# Designing a minibinder against a DUF6508 protein

The target, a DUF6508 domain-containing protein from Lapidilactobacillus mulanensis: MMAKYESITKYIPLIENGNFGDWAPLKVDSDDVTQLPYVDYSDLIMDFLRDFYAYMMASAPFLRDYQVILAKYLGAGWNIDRLPNVDVTSANEELTLALIMTVLRADRFAEGTLLHFLKNGRILAWLKHLQELDVQK

The starting binder, 65 residues long: MDDIELFREFKRKLSQIFKSKNEDSEELFEKILKEKGIDGDGFDPFNKEDAKKVLEAVEEIYKEL

Backbone model:
């Protein structure tokens, strides 16, 4: 019997002990006039991102509506700064995956958001909760 | 270019554009996806076909800067 979330929860031990990445130095002598700093995520985190998007596309298309999911469970006034305080211990699959997806989407426009949530242990905690839900099934 | 290199280039180009356009970066990105016929809520940046379409659009906008 295959674990439902294994393609993404397999990263739990790797994230516990891995290097997530670091802020890349600014480069001012390229074709760009000015470049904003960006995070150079490690290969580990890039593999996780690839597999999470593959999981979303294949098994969790409801994550297209992740903002609606967060509003349903957390209220319309939720924001990214409050997500570390969400008590996930009684959360279902839908909320737990939406929390992860929200951080991944926020990182597109607020560089470093994912790095912050990796460092503060939230991504790991949410993945561990998915693993707990899989056992309950 | 493999999917990870494409994603890294995509992120780098987006940061350049958003700095230069003085525009809400999420709104601009959603316009690009819509123009290319890509579902913004379902966009997989590791899908090479879709990512190449978006990167091409971002590069065109960047040239106009």

The site centres on a hydrophobic patch of target residues M46, L49 and Y53, bordered by charged side chains. The binder covers it with I4 and F7 from helix 1 and P45 and F46 from a loop, while helix 2 lies against target F109.

All structures and outcomes here are computed, so they are plausible predictions that no measurement has confirmed. Each mutant carries one or more swaps in the binder and is compared with the running best.

## 1. K19Y

K19Y is predicted to leave binding about the same. Lysine and tyrosine both rest against target L36 from helix 1, suggesting that either offers enough nonpolar surface. Binder contacts with target R108 disappear at no evident net cost. The starting design remains the running best.

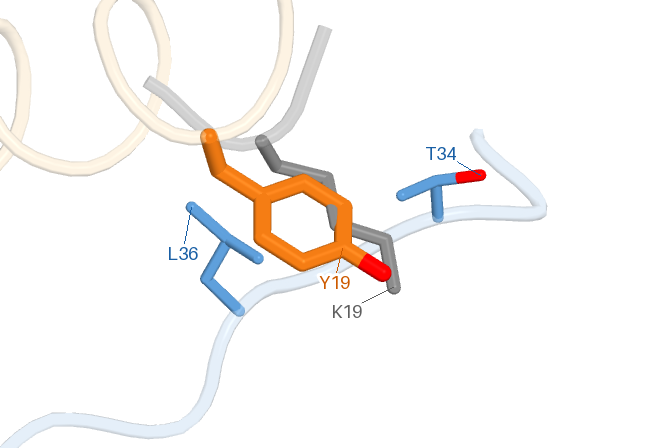
K19Y near target T34 and L36, with the old side chain gray, the new one orange and target residues blue. Each close-up shows one of several predicted models, with close polar atoms joined by dashes; the text counts only contacts that most of the models share.

## 2. D3L/D44A

D3L/D44A is predicted to bind far worse. Binder D3, in helix 1, forms a salt bridge with target R50, and loop residue D44 touches target Y53 and M57. Without these carboxylates the binder cannot be placed reliably, though the swaps' separate effects are unknown.

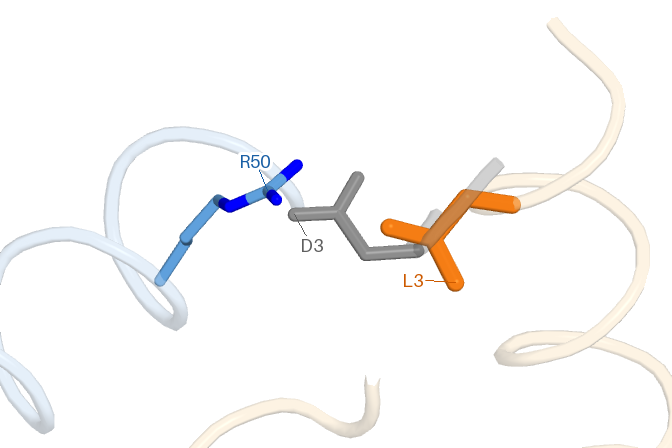
D3L beside target R50.

## 3. D41K

D41K is predicted to boost binding. The loop aspartate sits near target D65, where like charges should repel. Lysine forms a salt bridge there and still leans on target R64, which probably outweighs the loss of backbone hydrogen bonds to target R105 and R108. This mutant becomes the running best.

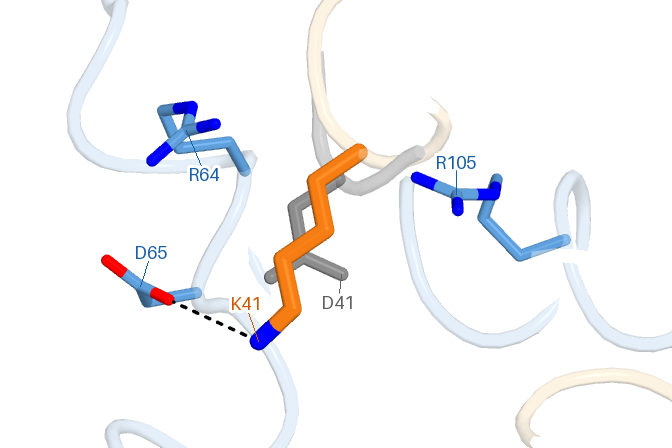
D41K with target R64, D65 and R105.

## 4. E30R

The E30R mutant is expected to be a much weaker binder. In the running best, E30 on helix 2 pairs with target R105. Arginine removes that salt bridge and would bring two positive charges together, a likely reason that no dependable pose emerges.

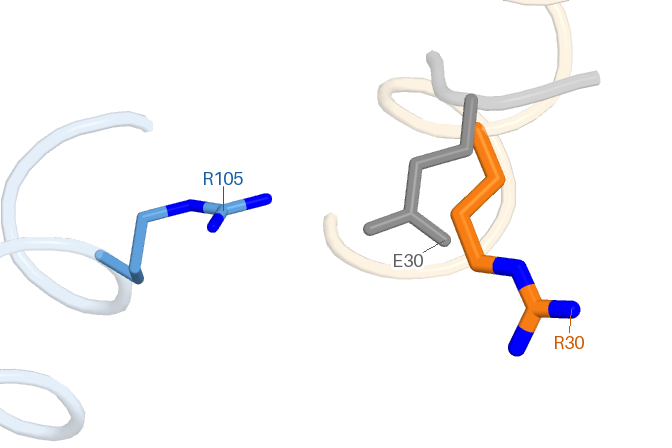
E30R laid onto the earlier pose, beside target R105.

## 5. G42D

G42D is inferior by the score. The loop glycine only grazes target M56, M57 and R64. Aspartate gains a salt bridge to R64, but binder D39 loses its own. The new pair thus seems merely to replace an old one, while the loop may miss glycine's flexibility.

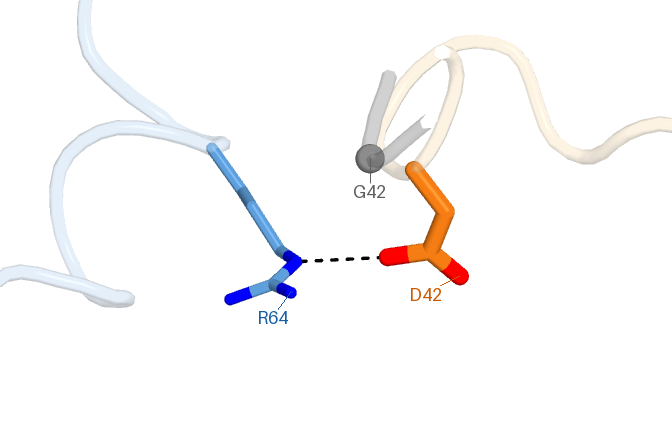
G42D beside target R64.

## 6. E26I

E26I is predicted to diminish binding sharply. From helix 2, the glutamate hydrogen-bonds to target Y66, pairs with target R105 and lies against target F109. Isoleucine could offer packing but neither polar interaction, which may explain why the binder's position becomes uncertain.

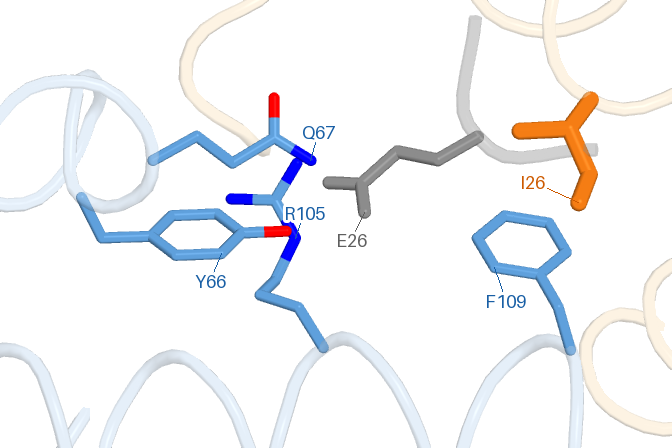
E26I laid onto the earlier pose, with target Y66, Q67, R105 and F109.

## 7. D44M

With D44M, the design is predicted to bind far worse. The loop aspartate touches target M57, a seemingly suitable neighbour for methionine, yet the mutant has no reliable pose. That contact does not explain the loss; perhaps aspartate helps shape the loop.

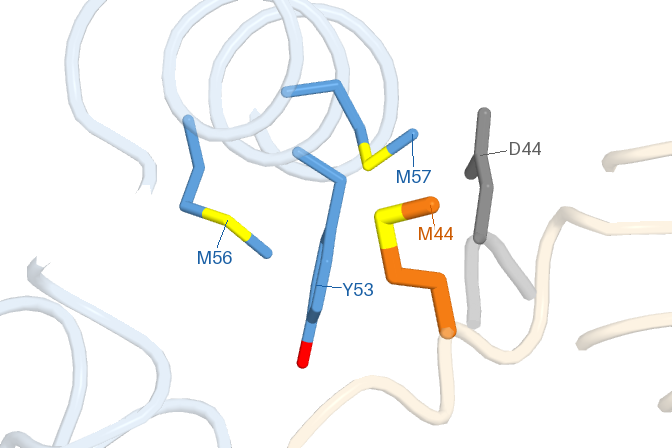
D44M near target Y53, M56 and M57.

## 8. E26W

E26W is far inferior by the score. Tryptophan could in principle stack on target F109, but no convincing complex results. Like isoleucine, it lacks the carboxylate that engages target Y66 and R105, suggesting that hydrophobic surface cannot replace those interactions.

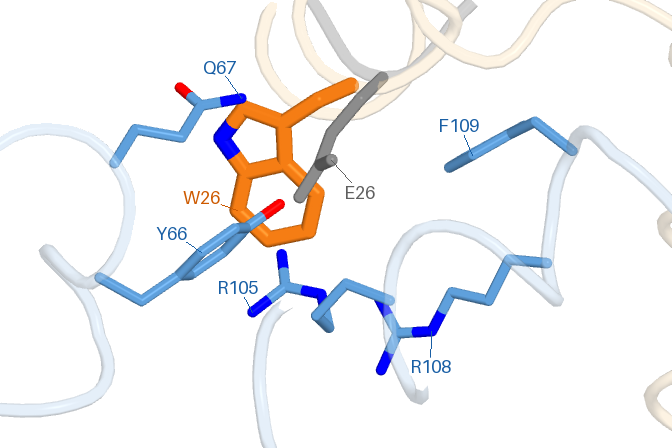
E26W laid onto the earlier pose, with target Y66, Q67, R105, R108 and F109.

## 9. R12F

R12F is expected to give a much weaker binder. The helix 1 arginine lies against target Y38, and with phenylalanine the binder cannot be docked with confidence. An aromatic ring could also pack on tyrosine, so the contacts leave this result unexplained.

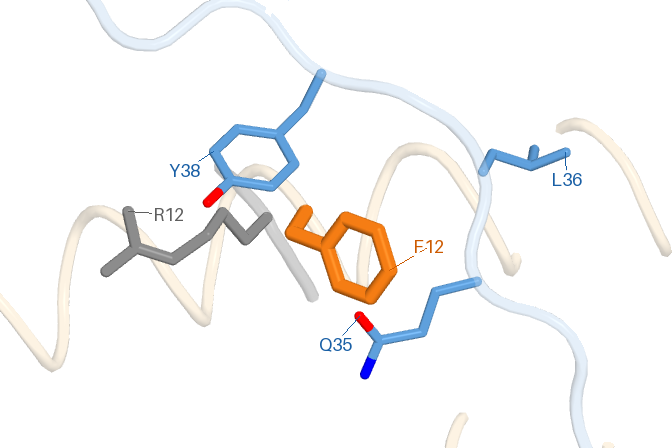
R12F laid onto the earlier pose, with target Q35, L36 and Y38.

## 10. R8E/S20L

R8E/S20L is predicted to diminish binding greatly. In helix 1, R8 forms salt bridges with target D40 and D43, hydrogen-bonds to the target Y41 backbone and touches target M46, whereas S20 has no steady partner. The mutant lacks a trustworthy pose. Placing glutamate among acids is the likelier cause, although the swaps are not separated.

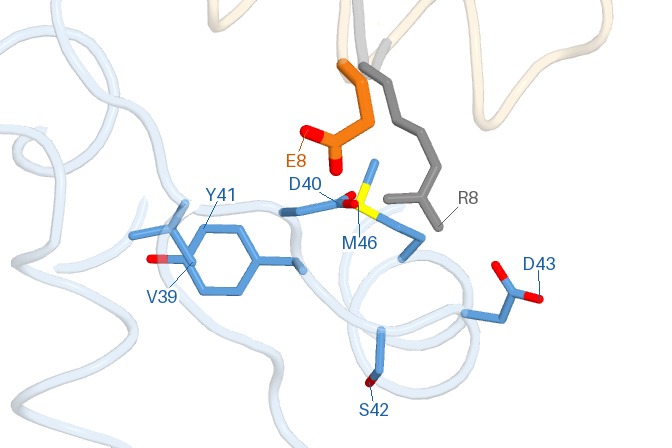
R8E laid onto the earlier pose, with target V39, D40, Y41, S42, D43 and M46.

## 11. I4P/F7L

The I4P/F7L mutant is predicted to bind far worse. Binder I4 covers target M46 and R50, and binder F7 covers target M46 and L49. Proline may distort helix 1, and leucine offers less surface than phenylalanine. Either could account for the loss of a well-defined pose.

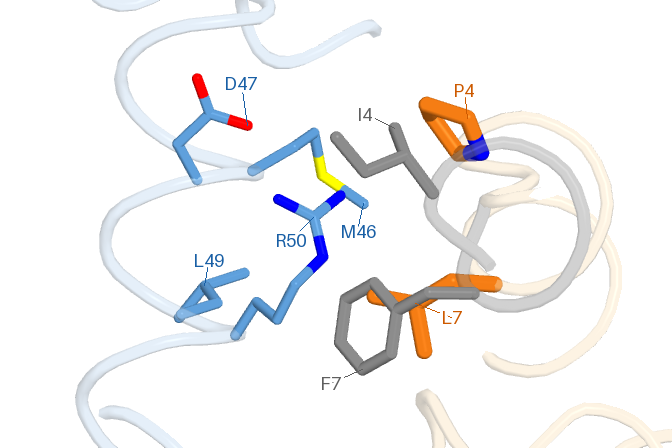
I4P/F7L with target M46, D47, L49 and R50.

## 12. D3P

By the score, D3P is far inferior. The salt bridge to target R50 disappears, proline makes no lasting contact, and binder I4 also loses touch with R50. As a single swap, this supports the idea that the acid helps secure the start of helix 1.

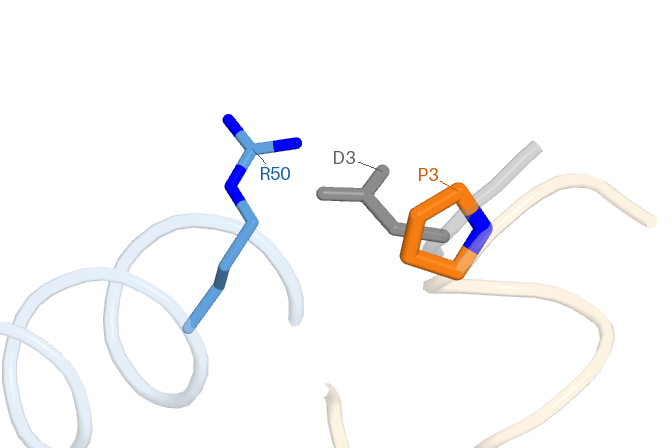
D3P beside target R50.

## 13. K11R/R12F

K11R/R12F is predicted to bind far better. In helix 1, R11 keeps lysine's salt bridges to target D107 and E111, and its broad guanidinium-tipped side chain adds a hydrogen bond to the target V39 backbone and packing against target Y41. Binder F12 meets target Q35 and Y38. Nearby, binder Q16 and K19 gain hydrogen bonds to the backbone of target L36 and P37, respectively.

R12F alone fares badly, so K11R makes the difference in its presence. Without a mutant carrying only K11R, whether F12 helps remains open. Both swaps join D41K in the running best.

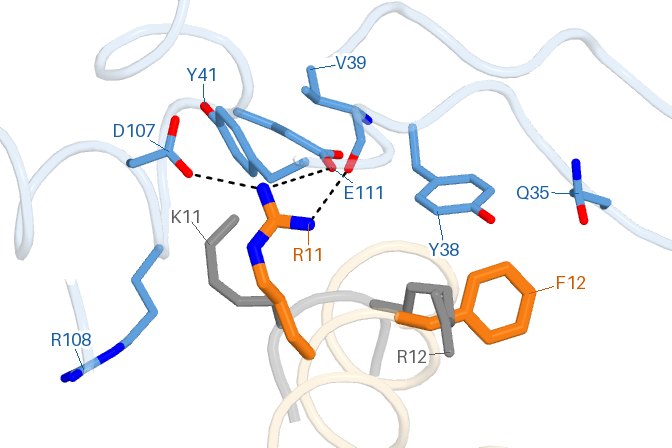
K11R/R12F with target Q35, Y38, V39, Y41, D107, R108 and E111.

## 14. F10Y

The F10Y mutant is expected to be a stronger binder. Neither ring makes steady contact with the target from this helix 1 position, so the contacts offer no explanation. The added hydroxyl may act within the binder itself. F10Y is carried into the running best.

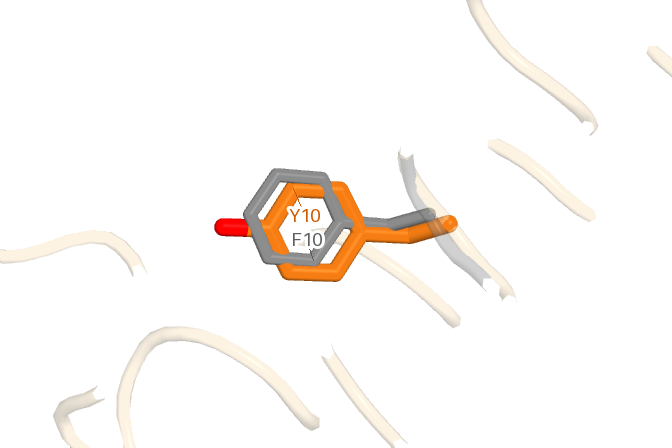
F10Y, with no target residue close enough to be drawn.

## 15. F12L/D44E

F12L/D44E is predicted to diminish binding markedly. Binder L12 still touches target Y38, and binder E44 keeps target M57 while gaining a salt bridge to target R64. However, binder D39 loses its bridge to R64, binder K19 its bridge to target E111, and binder R11 its hydrogen bond to target V39. These losses probably outweigh the gain, but cannot be assigned to either swap.

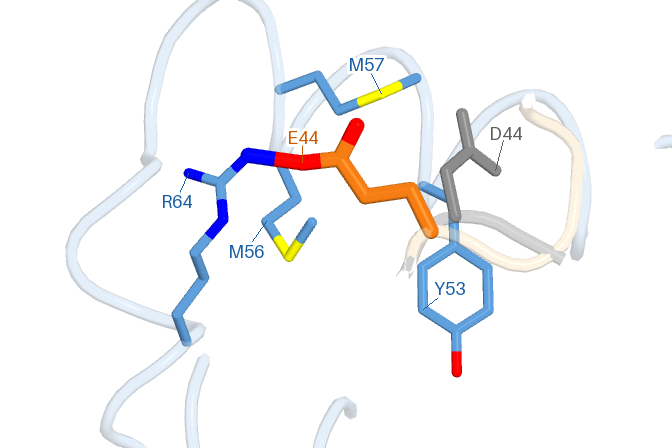
D44E with target Y53, M56, M57 and R64.

## 16. D3Y

D3Y is expected to make a far weaker binder. Tyrosine rests against target R50 but cannot replace the salt bridge, and binder K19 loses its pairing with target E111. Along with the leucine and proline mutants, this suggests that position 3 needs its negative charge.

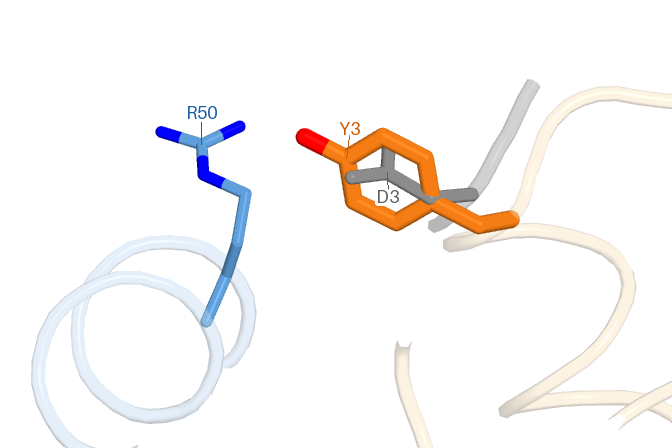
D3Y beside target R50.

## 17. R8L

R8L is predicted to bind much worse. Leucine keeps the contact with target M46 but gives up the polar links to target D40, Y41 and D43. The binder shifts, its F7 leaving target L49 and its R11 losing the bond to target V39. Arginine's charged end therefore appears to hold helix 1 in position.

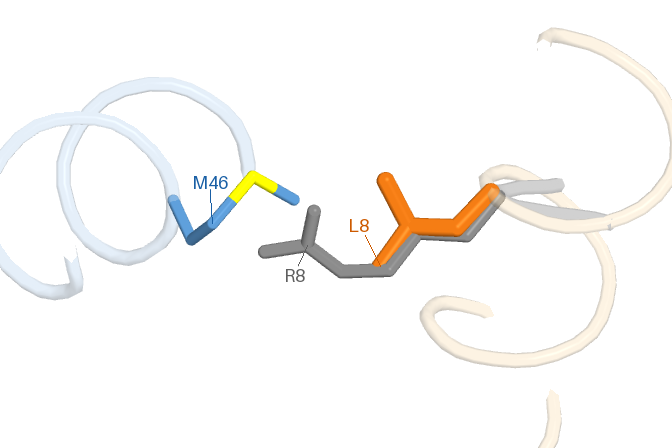
R8L beside target M46, with the old binder laid onto the new pose.

## The overall best

The best design carries F10Y/K11R/R12F/D41K. It is predicted to bind far better than the start, with a confidently modelled interface.

Its sequence: MDDIELFREYRFKLSQIFKSKNEDSEELFEKILKEKGIDGKGFDPFNKEDAKKVLEAVEEIYKEL

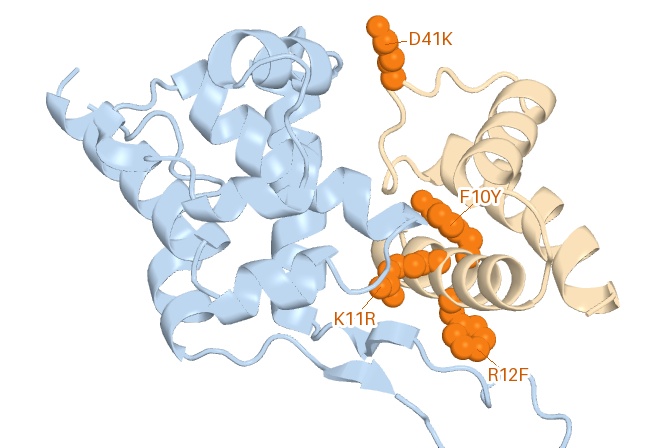
The final complex, with the target pale blue, the binder pale orange and side chains that differ from the start as orange spheres.

## What this target wants

The predictions favor a hydrophobic centre surrounded by matched charges. Binder I4, F7, P45 and F46 cover the patch at target M46, L49 and Y53, while binder F18 and F29 meet target F109.

Along helix 1, they favor aspartate at 3 for target R50, arginine at 8 for target D40 and D43, and arginine at 11 for target D107, E111 and the V39 backbone. Phenylalanine at 12 is supported only alongside R11, and tyrosine is preferred at 10 for no visible interface reason. Helix 2 does best with glutamates at 26 and 30, near target R105, although their salt bridges are absent from the final model. The loop does best with lysine at 41 facing target D65, glycine at 42 and aspartate at 44.

The predictions argue against reversing paired charges, trading them for hydrophobic bulk, or putting proline early in helix 1. They also discourage adding an acid that takes target R64 away from binder D39.